Substitutions in an antibody Fv against a GNAT family acetyltransferase

A protein surface that mixes charged and nonpolar groups asks two things of a binder: to cover the hydrocarbon, and to provide partners for the charges it shields from water. The site considered here, on a GNAT family acetyltransferase from Micromonospora, is such a surface and is mostly helical. All structures and binding outcomes described here come from computational models of the complex, not from measurement.

Target sequence: MGVFVVDKPDRPGELAACAVGTIDRRLGGPTNPSGLTGYVYNVVTDPGCRRRGYSRACLEALLEWFAGRGVRKIDLRASADGEPLYRSLGFVAVSGPTMRLNLPPR

Starting Fv: VH: QVQLQESGPGLVKPSETLSLTCAVSGYSISSFSYWGWIRQPPGKGLEWIGSIYPSGNAYYNPSLKSRVTISVDTSKNQFSLKLSSVTAADTAVYYCAGHGRLISALGNWGQGTLVTVSS VL: QSVLTQPPSVSAAPGQKVTISCSGSSSNMEYDLISWYQQLPGTAPKLLIYDNDNRPSGIPDRFSGSKSGTSATLGITGLQTGDEADYYCGTKLVLARHVFGGGTKLEIK

The two are predicted to dock like this:
């Protein structure tokens, strides 16, 4: 798991932003021979720190962390608010609906 | 303030390796900044060669990737460029540069050094 | 790959204003953060504008940047003879990749 943070400039130890990612190993194929897939989640910016490049800095560090580990395929689920940032980093939409099953509690 | 200074031979023979060093002062090279090499042939535009993270991982212009190596020496607060198998087309002013952590731009540049490839 | 296109040259008289355009591939440019660099004759490039419209400390406010869709613009007002230089737009892509426009020569006549 990779965790990347930016502190508030005037309050060291208080987070302005963070980004978290994980690496899964799957069977390799023609488009992803290593089978490594990165997933980006928990991209958070403190409301008072938005529009200062903090989330972008966290994400760029996380993406370099993936690349340094041989991960070339990186997925995320984009919110509407986050999509412009992700597209600026080279993410593109993929086809197909997202589907969820909620199993009943035991 | 951060200062960058290129150094290395100004004349390189064809087929040999161009080798440059960028000395960084006023700032630790191992902090959160990214460092890069950019070149400019005489009378032409800027071309990004590659960038290096303090971790030692480097990323290169695809057009040069087979011939270029960028490395960092944190103990000397320096990073370097090697470009193999040079031709006259590699004659250029070579700049080292650094970027601010929160800025999507190259904020600090060296003065540049002319490297001529000639027999 | 990303291409940034600039006019080869522009000219204007001292005291006037000028704009320099930077156009990119449609989808990439819309989301990219554009920077502008000034290169005075015989010197290294200097950052004028970052993140489309921000000035670094020490850059006078007669330099301005804007971006709309796939086009970015550097504006310079109150032109001085010392503004005669080459101007480059650029963008930073993932993994610290940098792309520059071809440059625009500003002539003060």
């Amino acid at each position: 798991m990779g965790v990347f943070v930016v502190d508030k400039p005037d309050r060291p130890g208080e987070l302005a932003a963070c980004a978290v990612g994980t690496i899964d190993r799957r069977l390799g194929g023609p488009t992803n021979p290593s089978g490594l897939t990165g997933y980006v989640y928990n991209v958070v910016t403190d409301p008072g720190c938005r529009r200062r490049g903090y989330s972008r800095a966290c994400l760029e560090a996380l993406l370099e962390w993936f690349a340094g580990r041989g991960v070339r395929k990186i997925d995320l689920r984009a919110s509407a608010d986050g999509e412009p940032l992700y597209r600026s980093l080279g993410f593109v939409a993929v086809s197909g609906p997202t589907m969820r099953l909620n199993l009943p509690p035991r | 303030q951060v200062q960058l200074q290129e150094s290395g031979p100004g004349l390189v023979k064809p087929s040999e390796t161009l080798s440059l060093t960028c000395a960084v002062s006023g700032y630790s090279i191992s902090s959160f900044s990214y460092w890069g090499w950019i070149r400019q042939p005489p009378g032409k535009g800027l071309e990004w060669i590659g960038s290096i993270y303090p971790s030692g991982n480097a990323y290169y212009n695809p057009s040069l990737k087979s011939r270029v190596t960028i490395s960092v020496d944190t103990s000397k607060n320096q990073f370097s460029l090697k470009l193999s198998s040079v031709t006259a087309a590699d004659t250029a002013v070579y700049y080292c540069a650094g970027h601010g952590r929160l800025i999507s731009a190259l904020g600090n540049w060296g003065q540049g050094t002319l490297v001529t490839v000639s027999s | 790959q990303s291409v940034l296109t600039q006019p080869p040259s522009v000219s204007a008289a001292p005291g006037q204003k000028v704009t320099i355009s930077c156009s990119g591939s449609s989808s990439n440019m819309e989301y990219d953060l554009i920077s502008w660099y000034q290169q005075l004759p015989g010197t290294a490039p200097k950052l004028l504008i970052y993140d489309n419209d921000n000035r670094p400390s020490g850059i006078p406010d007669r330099f301005s940047g804007s971006k709309s869709g796939t086009s970015a613009t550097l504006g310079i007002t109150g032109l001085q003879t010392g503004d005669e230089a080459d101007y480059y737009c650029g963008t930073k892509l993932v993994l610290a990749r940098h792309v520059f426009g071809g440059g625009t020569k500003l002539e003060i006549k």

Numbering is sequential along each chain, and binder residues are labelled heavy or light. Initially, heavy Tyr53, Asn57 and Tyr59 gather around target Glu64, heavy Ser104 hydrogen bonds to target Arg56, and light Lys92 forms a salt bridge with target Glu60. Each variant is made from, and compared with, the best design so far, called the working design.

The first variant changes light tyrosine 31, which rests against target Pro84, Arg87 and Ser88, to arginine. Computed binding falls sharply. No reliable model of the complex emerges, but a positive charge beside target Arg87 is plausibly a poor replacement for an aromatic ring.

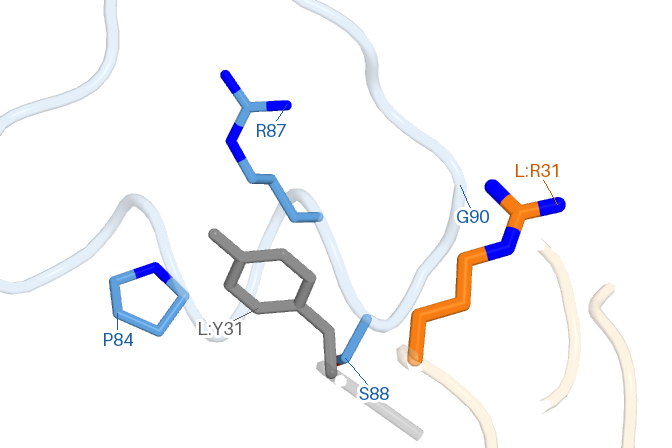
Light tyrosine 31 (gray) to arginine (orange), with target Pro84, Arg87, Ser88 and Gly90 in blue. Only one of the repeated predictions is pictured each time, with dashes for its possible hydrogen bonds; only those that persist from model to model count as bonds in the text.

Next, light tyrosine 31 goes to glycine, and light leucine 33, which touches target Arg56, to proline. The pair is predicted to weaken binding greatly. The Fv cannot be placed with confidence; both the missing ring and an altered loop backbone may contribute.

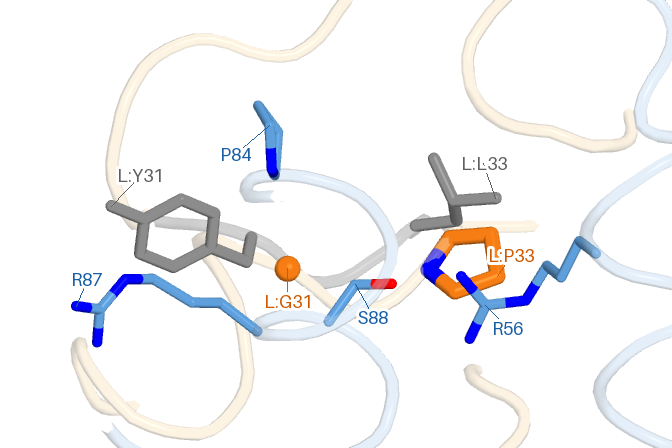
Light tyrosine 31 to glycine and leucine 33 to proline, with target Arg56, Pro84, Arg87 and Ser88.

Heavy leucine 102, in contact with target Tyr54, is changed to phenylalanine. Computed binding goes up, and this becomes the working design. The ring reaches target Val6 and Ala57 as well as Tyr54, suggesting that it covers this nonpolar patch more fully. The gain comes despite light Lys92 now lying near the like charge of target Arg56.

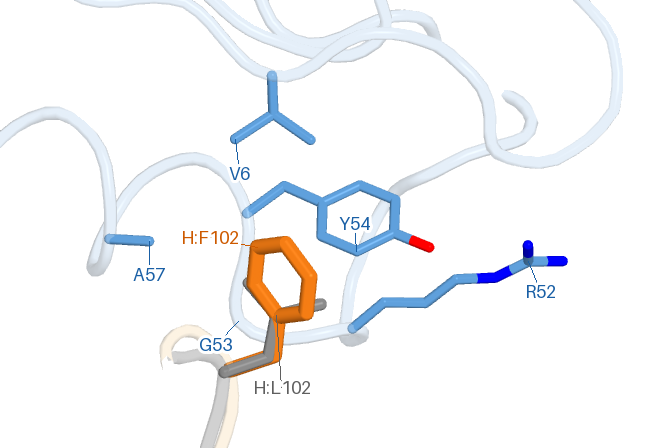
Heavy leucine 102 to phenylalanine, with target Val6, Tyr54 and Ala57.

The following variant combines light leucine 33 to asparagine with light leucine 95 to isoleucine. The former leucine meets target Arg56, the latter target Glu64 and Ala67. Predicted binding drops steeply, leaving no dependable arrangement to inspect. Lost nonpolar surface at light 33 or altered branching at light 95 could be responsible.

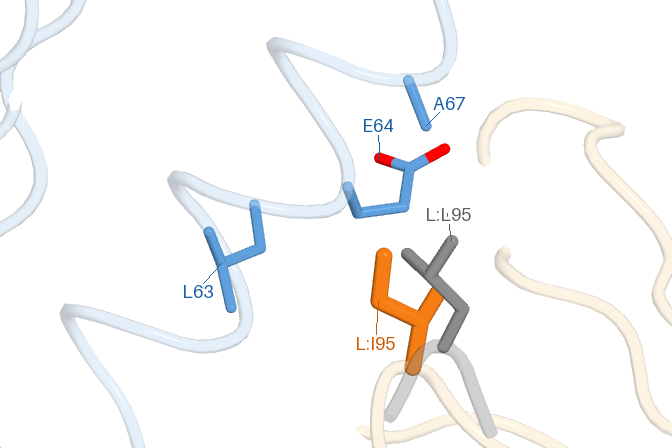
Light leucine 95 to isoleucine, overlaid on the earlier design's pose, with target Leu63, Glu64 and Ala67.

Heavy phenylalanine 102 to tyrosine is then paired with light leucine 95 to phenylalanine, altering the residues on the target's Tyr54 patch and its Glu64 and Ala67, respectively. Computed binding goes down. The Fv sits differently: heavy Tyr102 meets target Pro9, while light Phe95 contacts target Glu60, Leu63 and Leu89, with a backbone hydrogen bond to Glu60. The original orientation may not accommodate the added hydroxyl, the added bulk, or both.

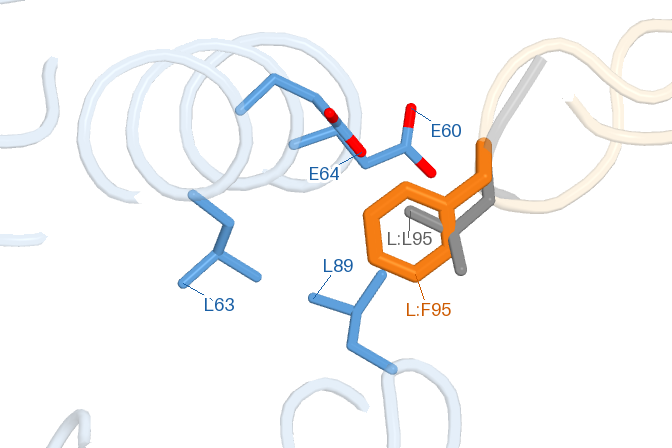
Light leucine 95 to phenylalanine, with the old binder overlaid on the new pose and target Glu60, Leu63, Glu64 and Leu89 drawn.

Heavy tyrosine 53, which lies against target Glu64, is changed to phenylalanine. Predicted binding is essentially unchanged, and the substitution is not kept. The ring makes the same contact, so the hydroxyl appears to add little.

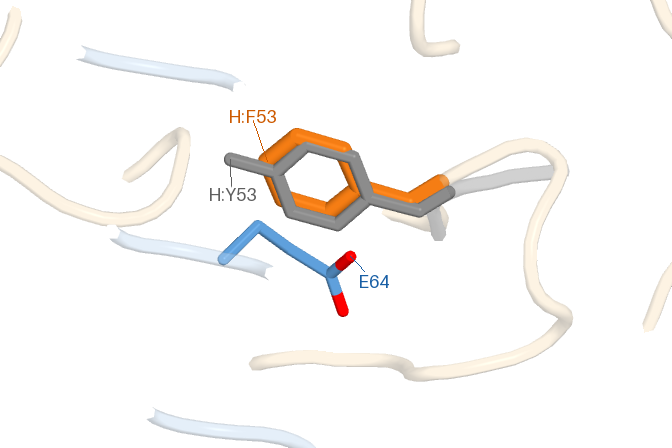
Heavy tyrosine 53 to phenylalanine, with target Glu64.

Another variant returns heavy phenylalanine 102, on the target's Tyr54 patch, to leucine and changes light leucine 93, which has no consistent target contact, to glycine. This is predicted to weaken binding. Heavy Leu102 keeps target Tyr54 but loses Val6 and Ala57, in line with the earlier preference for phenylalanine. Light Gly93 also lacks a stable contact, though it could loosen its loop.

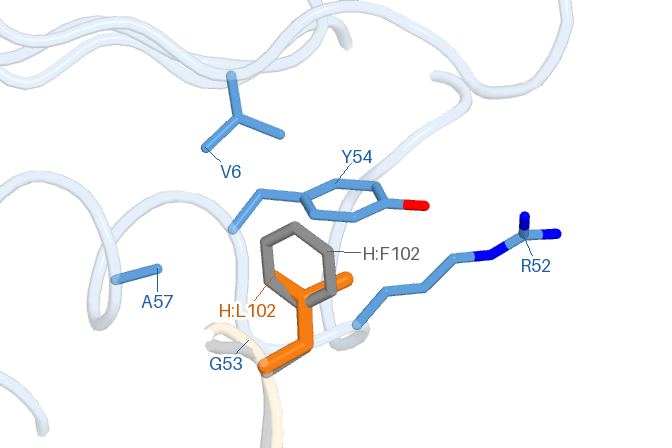
Heavy phenylalanine 102 to leucine, with target Val6, Tyr54 and Ala57.

Heavy tyrosine 34, without a lasting target contact, goes to serine, while light leucine 33, against target Arg56, goes to phenylalanine. Computed binding rises, and both substitutions are carried forward. Light Phe33 touches target Ser88 as well as Arg56. That arginine gains a salt bridge with light Asp51 and a backbone hydrogen bond from heavy Phe102, and is no longer close to light Lys92. Better surroundings for its charge probably explain the gain. Heavy Ser34 does not consistently reach the target but may help indirectly.

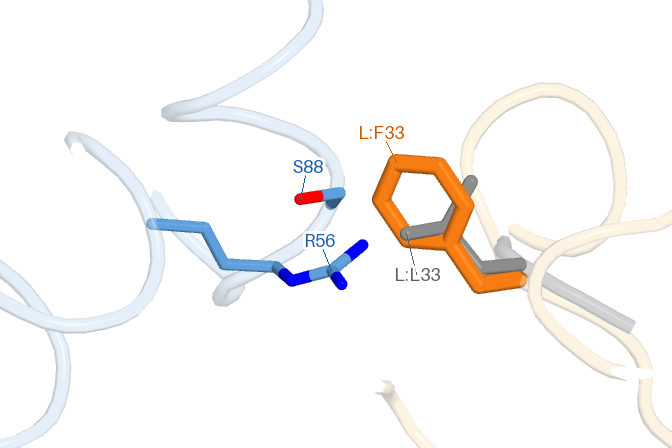
Light leucine 33 to phenylalanine, with target Arg56 and Ser88.

On this background, heavy tyrosine 53 to phenylalanine is combined with light aspartate 32 to asparagine. The tyrosine rests on target Glu64, and the aspartate only grazes target Ser88. The pair is predicted to strengthen binding and joins the working design. Both positions keep their contacts, while heavy Tyr59 regains the packing and hydrogen bond with target Glu64 seen at the start. The earlier neutral result at heavy 53 suggests a role for removing the light chain charge, but that substitution is not tested alone.

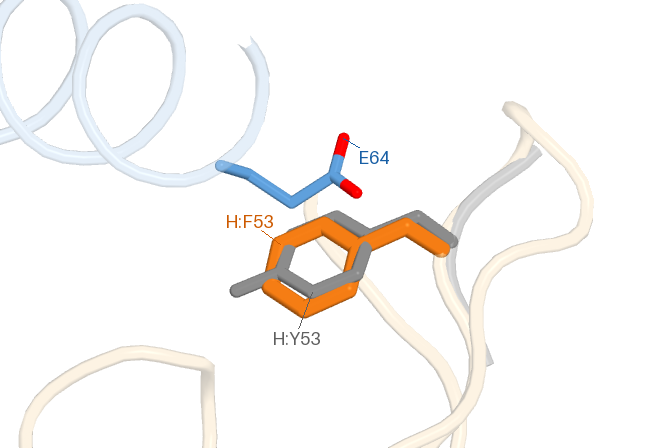
Heavy tyrosine 53 to phenylalanine, beside target Glu64.

Heavy phenylalanine 53, on target Glu64, then reverts to tyrosine, and light phenylalanine 33, on target Arg56 and Ser88, to leucine. Computed binding declines. Heavy Tyr53 still meets target Glu64, but a hydrogen bond from heavy Ser55 to that glutamate disappears. Light Leu33 no longer reaches target Ser88, and target Arg56 loses its bonds to light Asp51 and heavy Phe102. This suggests that the ring at light 33 helps organize those bonds, although the two reversions are not separated.

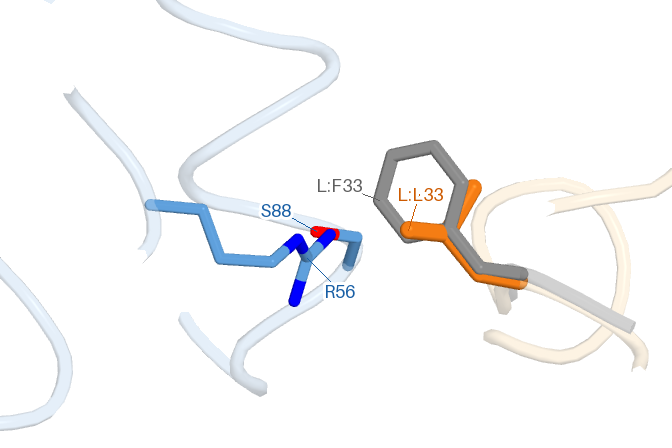
Light phenylalanine 33 to leucine, with target Arg56 and Ser88.

Heavy phenylalanine 102, which covers target Val6, Tyr54 and Ala57 and bonds through its backbone to target Arg56, is changed to aspartate. A large loss of predicted binding follows, and the complex cannot be modelled reliably. A short carboxylate probably covers the nonpolar patch poorly and is costly to remove from water.

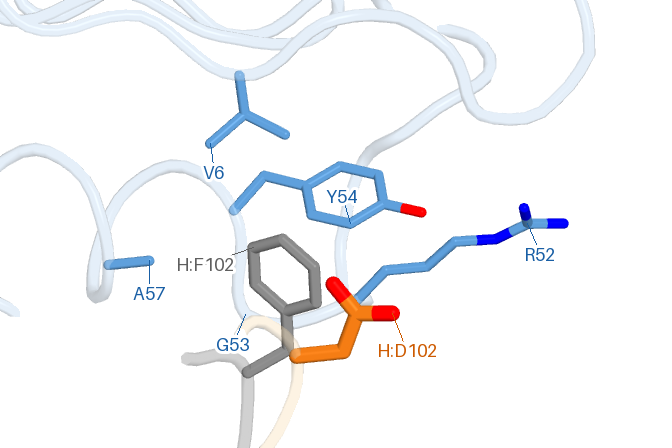
Heavy phenylalanine 102 to aspartate, with target Val6, Tyr54 and Ala57.

Heavy serine 33, which brushes target Glu60, goes to asparagine, together with heavy serine 55, hydrogen bonded to target Glu64, to glycine. Computed binding goes down markedly. Heavy Asn33 remains a marginal contact, heavy Gly55 loses the bond, and heavy Arg101 loses its hydrogen bond to the backbone of target Val5. The missing hydroxyl at heavy 55 is a plausible cause, but the larger asparagine may also disturb neighbouring loops.

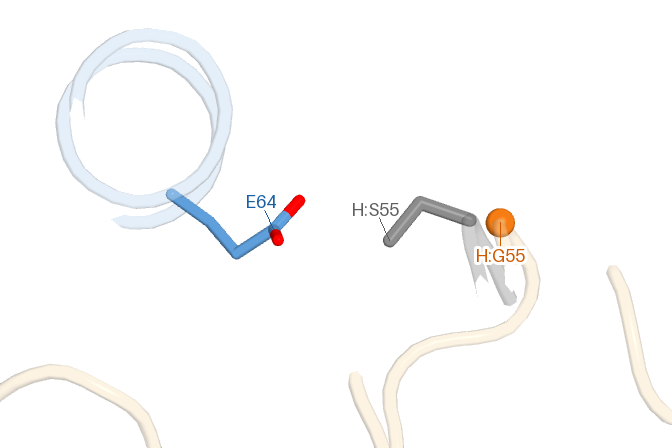
Heavy serine 55 to glycine, with target Glu64.

Light tyrosine 31, still spanning target Pro84, Arg87 and Ser88, is changed to leucine. The substitution is predicted to weaken binding severely. Of the three, leucine reaches only Arg87. Target Arg56 gains a hydrogen bond from heavy Ser104 but loses its bonds to heavy Phe102 and light Asp51. Nonpolar character alone seems insufficient to replace the broad tyrosine side chain.

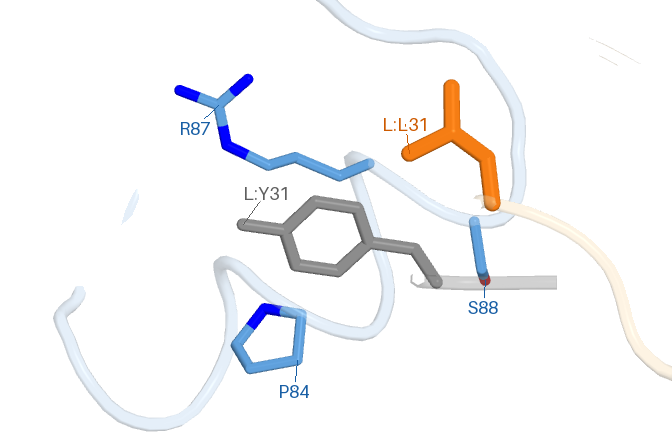
Light tyrosine 31 to leucine, with target Pro84, Arg87 and Ser88.

Heavy tyrosine 59 to arginine is combined with light tyrosine 31 to glutamate. The heavy tyrosine hydrogen bonds to target Glu64 and lies against it and Ala67; the light one covers target Pro84, Arg87 and Ser88. Computed binding is far lower, with no trustworthy placement of the Fv. Each new charge has an opposite charge nearby on the target, yet this apparently cannot compensate for removing the two rings.

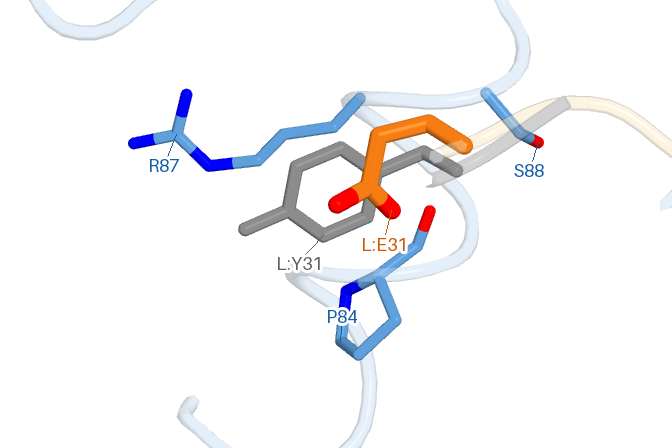
Light tyrosine 31 to glutamate, with target Pro84, Arg87 and Ser88.

Heavy phenylalanine 102, on the target's Tyr54 patch, goes to threonine, and light leucine 95, on target Glu64 and Ala67, to lysine. Predicted binding falls greatly, and the bound geometry is uncertain. Both substitutions trade nonpolar packing surface for polar groups, which may explain the loss, though their shares are unknown.

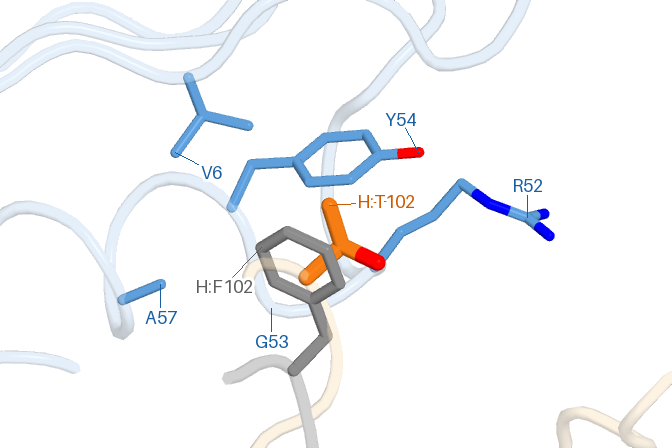
Heavy phenylalanine 102 to threonine, with target Val6, Tyr54 and Ala57.

The best design overall carries heavy tyrosine 34 to serine, tyrosine 53 to phenylalanine and leucine 102 to phenylalanine, with light aspartate 32 to asparagine and leucine 33 to phenylalanine. Its computed binding is far better than that of the starting Fv, and its interface is predicted with moderate confidence.

Final Fv: VH: QVQLQESGPGLVKPSETLSLTCAVSGYSISSFSSWGWIRQPPGKGLEWIGSIFPSGNAYYNPSLKSRVTISVDTSKNQFSLKLSSVTAADTAVYYCAGHGRFISALGNWGQGTLVTVSS VL: QSVLTQPPSVSAAPGQKVTISCSGSSSNMEYNFISWYQQLPGTAPKLLIYDNDNRPSGIPDRFSGSKSGTSATLGITGLQTGDEADYYCGTKLVLARHVFGGGTKLEIK

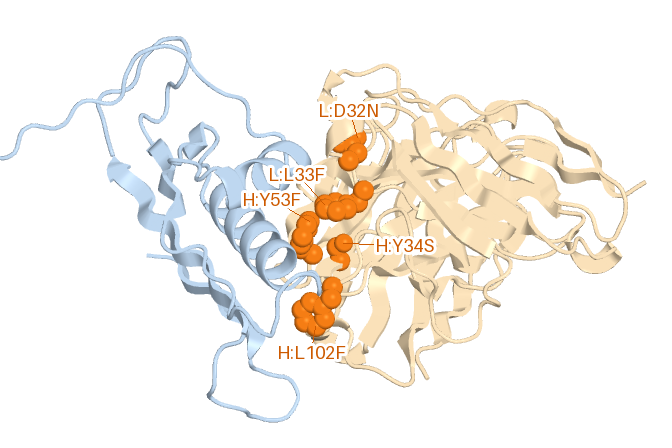
The final complex, with the target pale blue, the binder pale orange and the side chains that differ from the start as orange spheres.

For this target, the predictions favor aromatic packing around well-partnered charges. Phenylalanine is preferred at heavy 102 over target Val6, Tyr54 and Ala57, tyrosine at light 31 over target Pro84, Arg87 and Ser88, and probably phenylalanine at light 33 beside target Arg56. In the favored model, light Asp51 and Lys92 pair with target Arg56 and Glu60, respectively, and heavy Ser55, Asn57 and Tyr59 donate hydrogen bonds to target Glu64, against which either tested ring at heavy 53 can rest. Light Val94 and Leu95 supply aliphatic contacts at target Leu63 and Ala67. The predictions disfavor smaller or polar residues at heavy 102 and removal of the ring at light 31. On the weaker evidence of paired substitutions, they also argue against replacing light Leu95 or removing the hydrogen bond donors around target Glu64.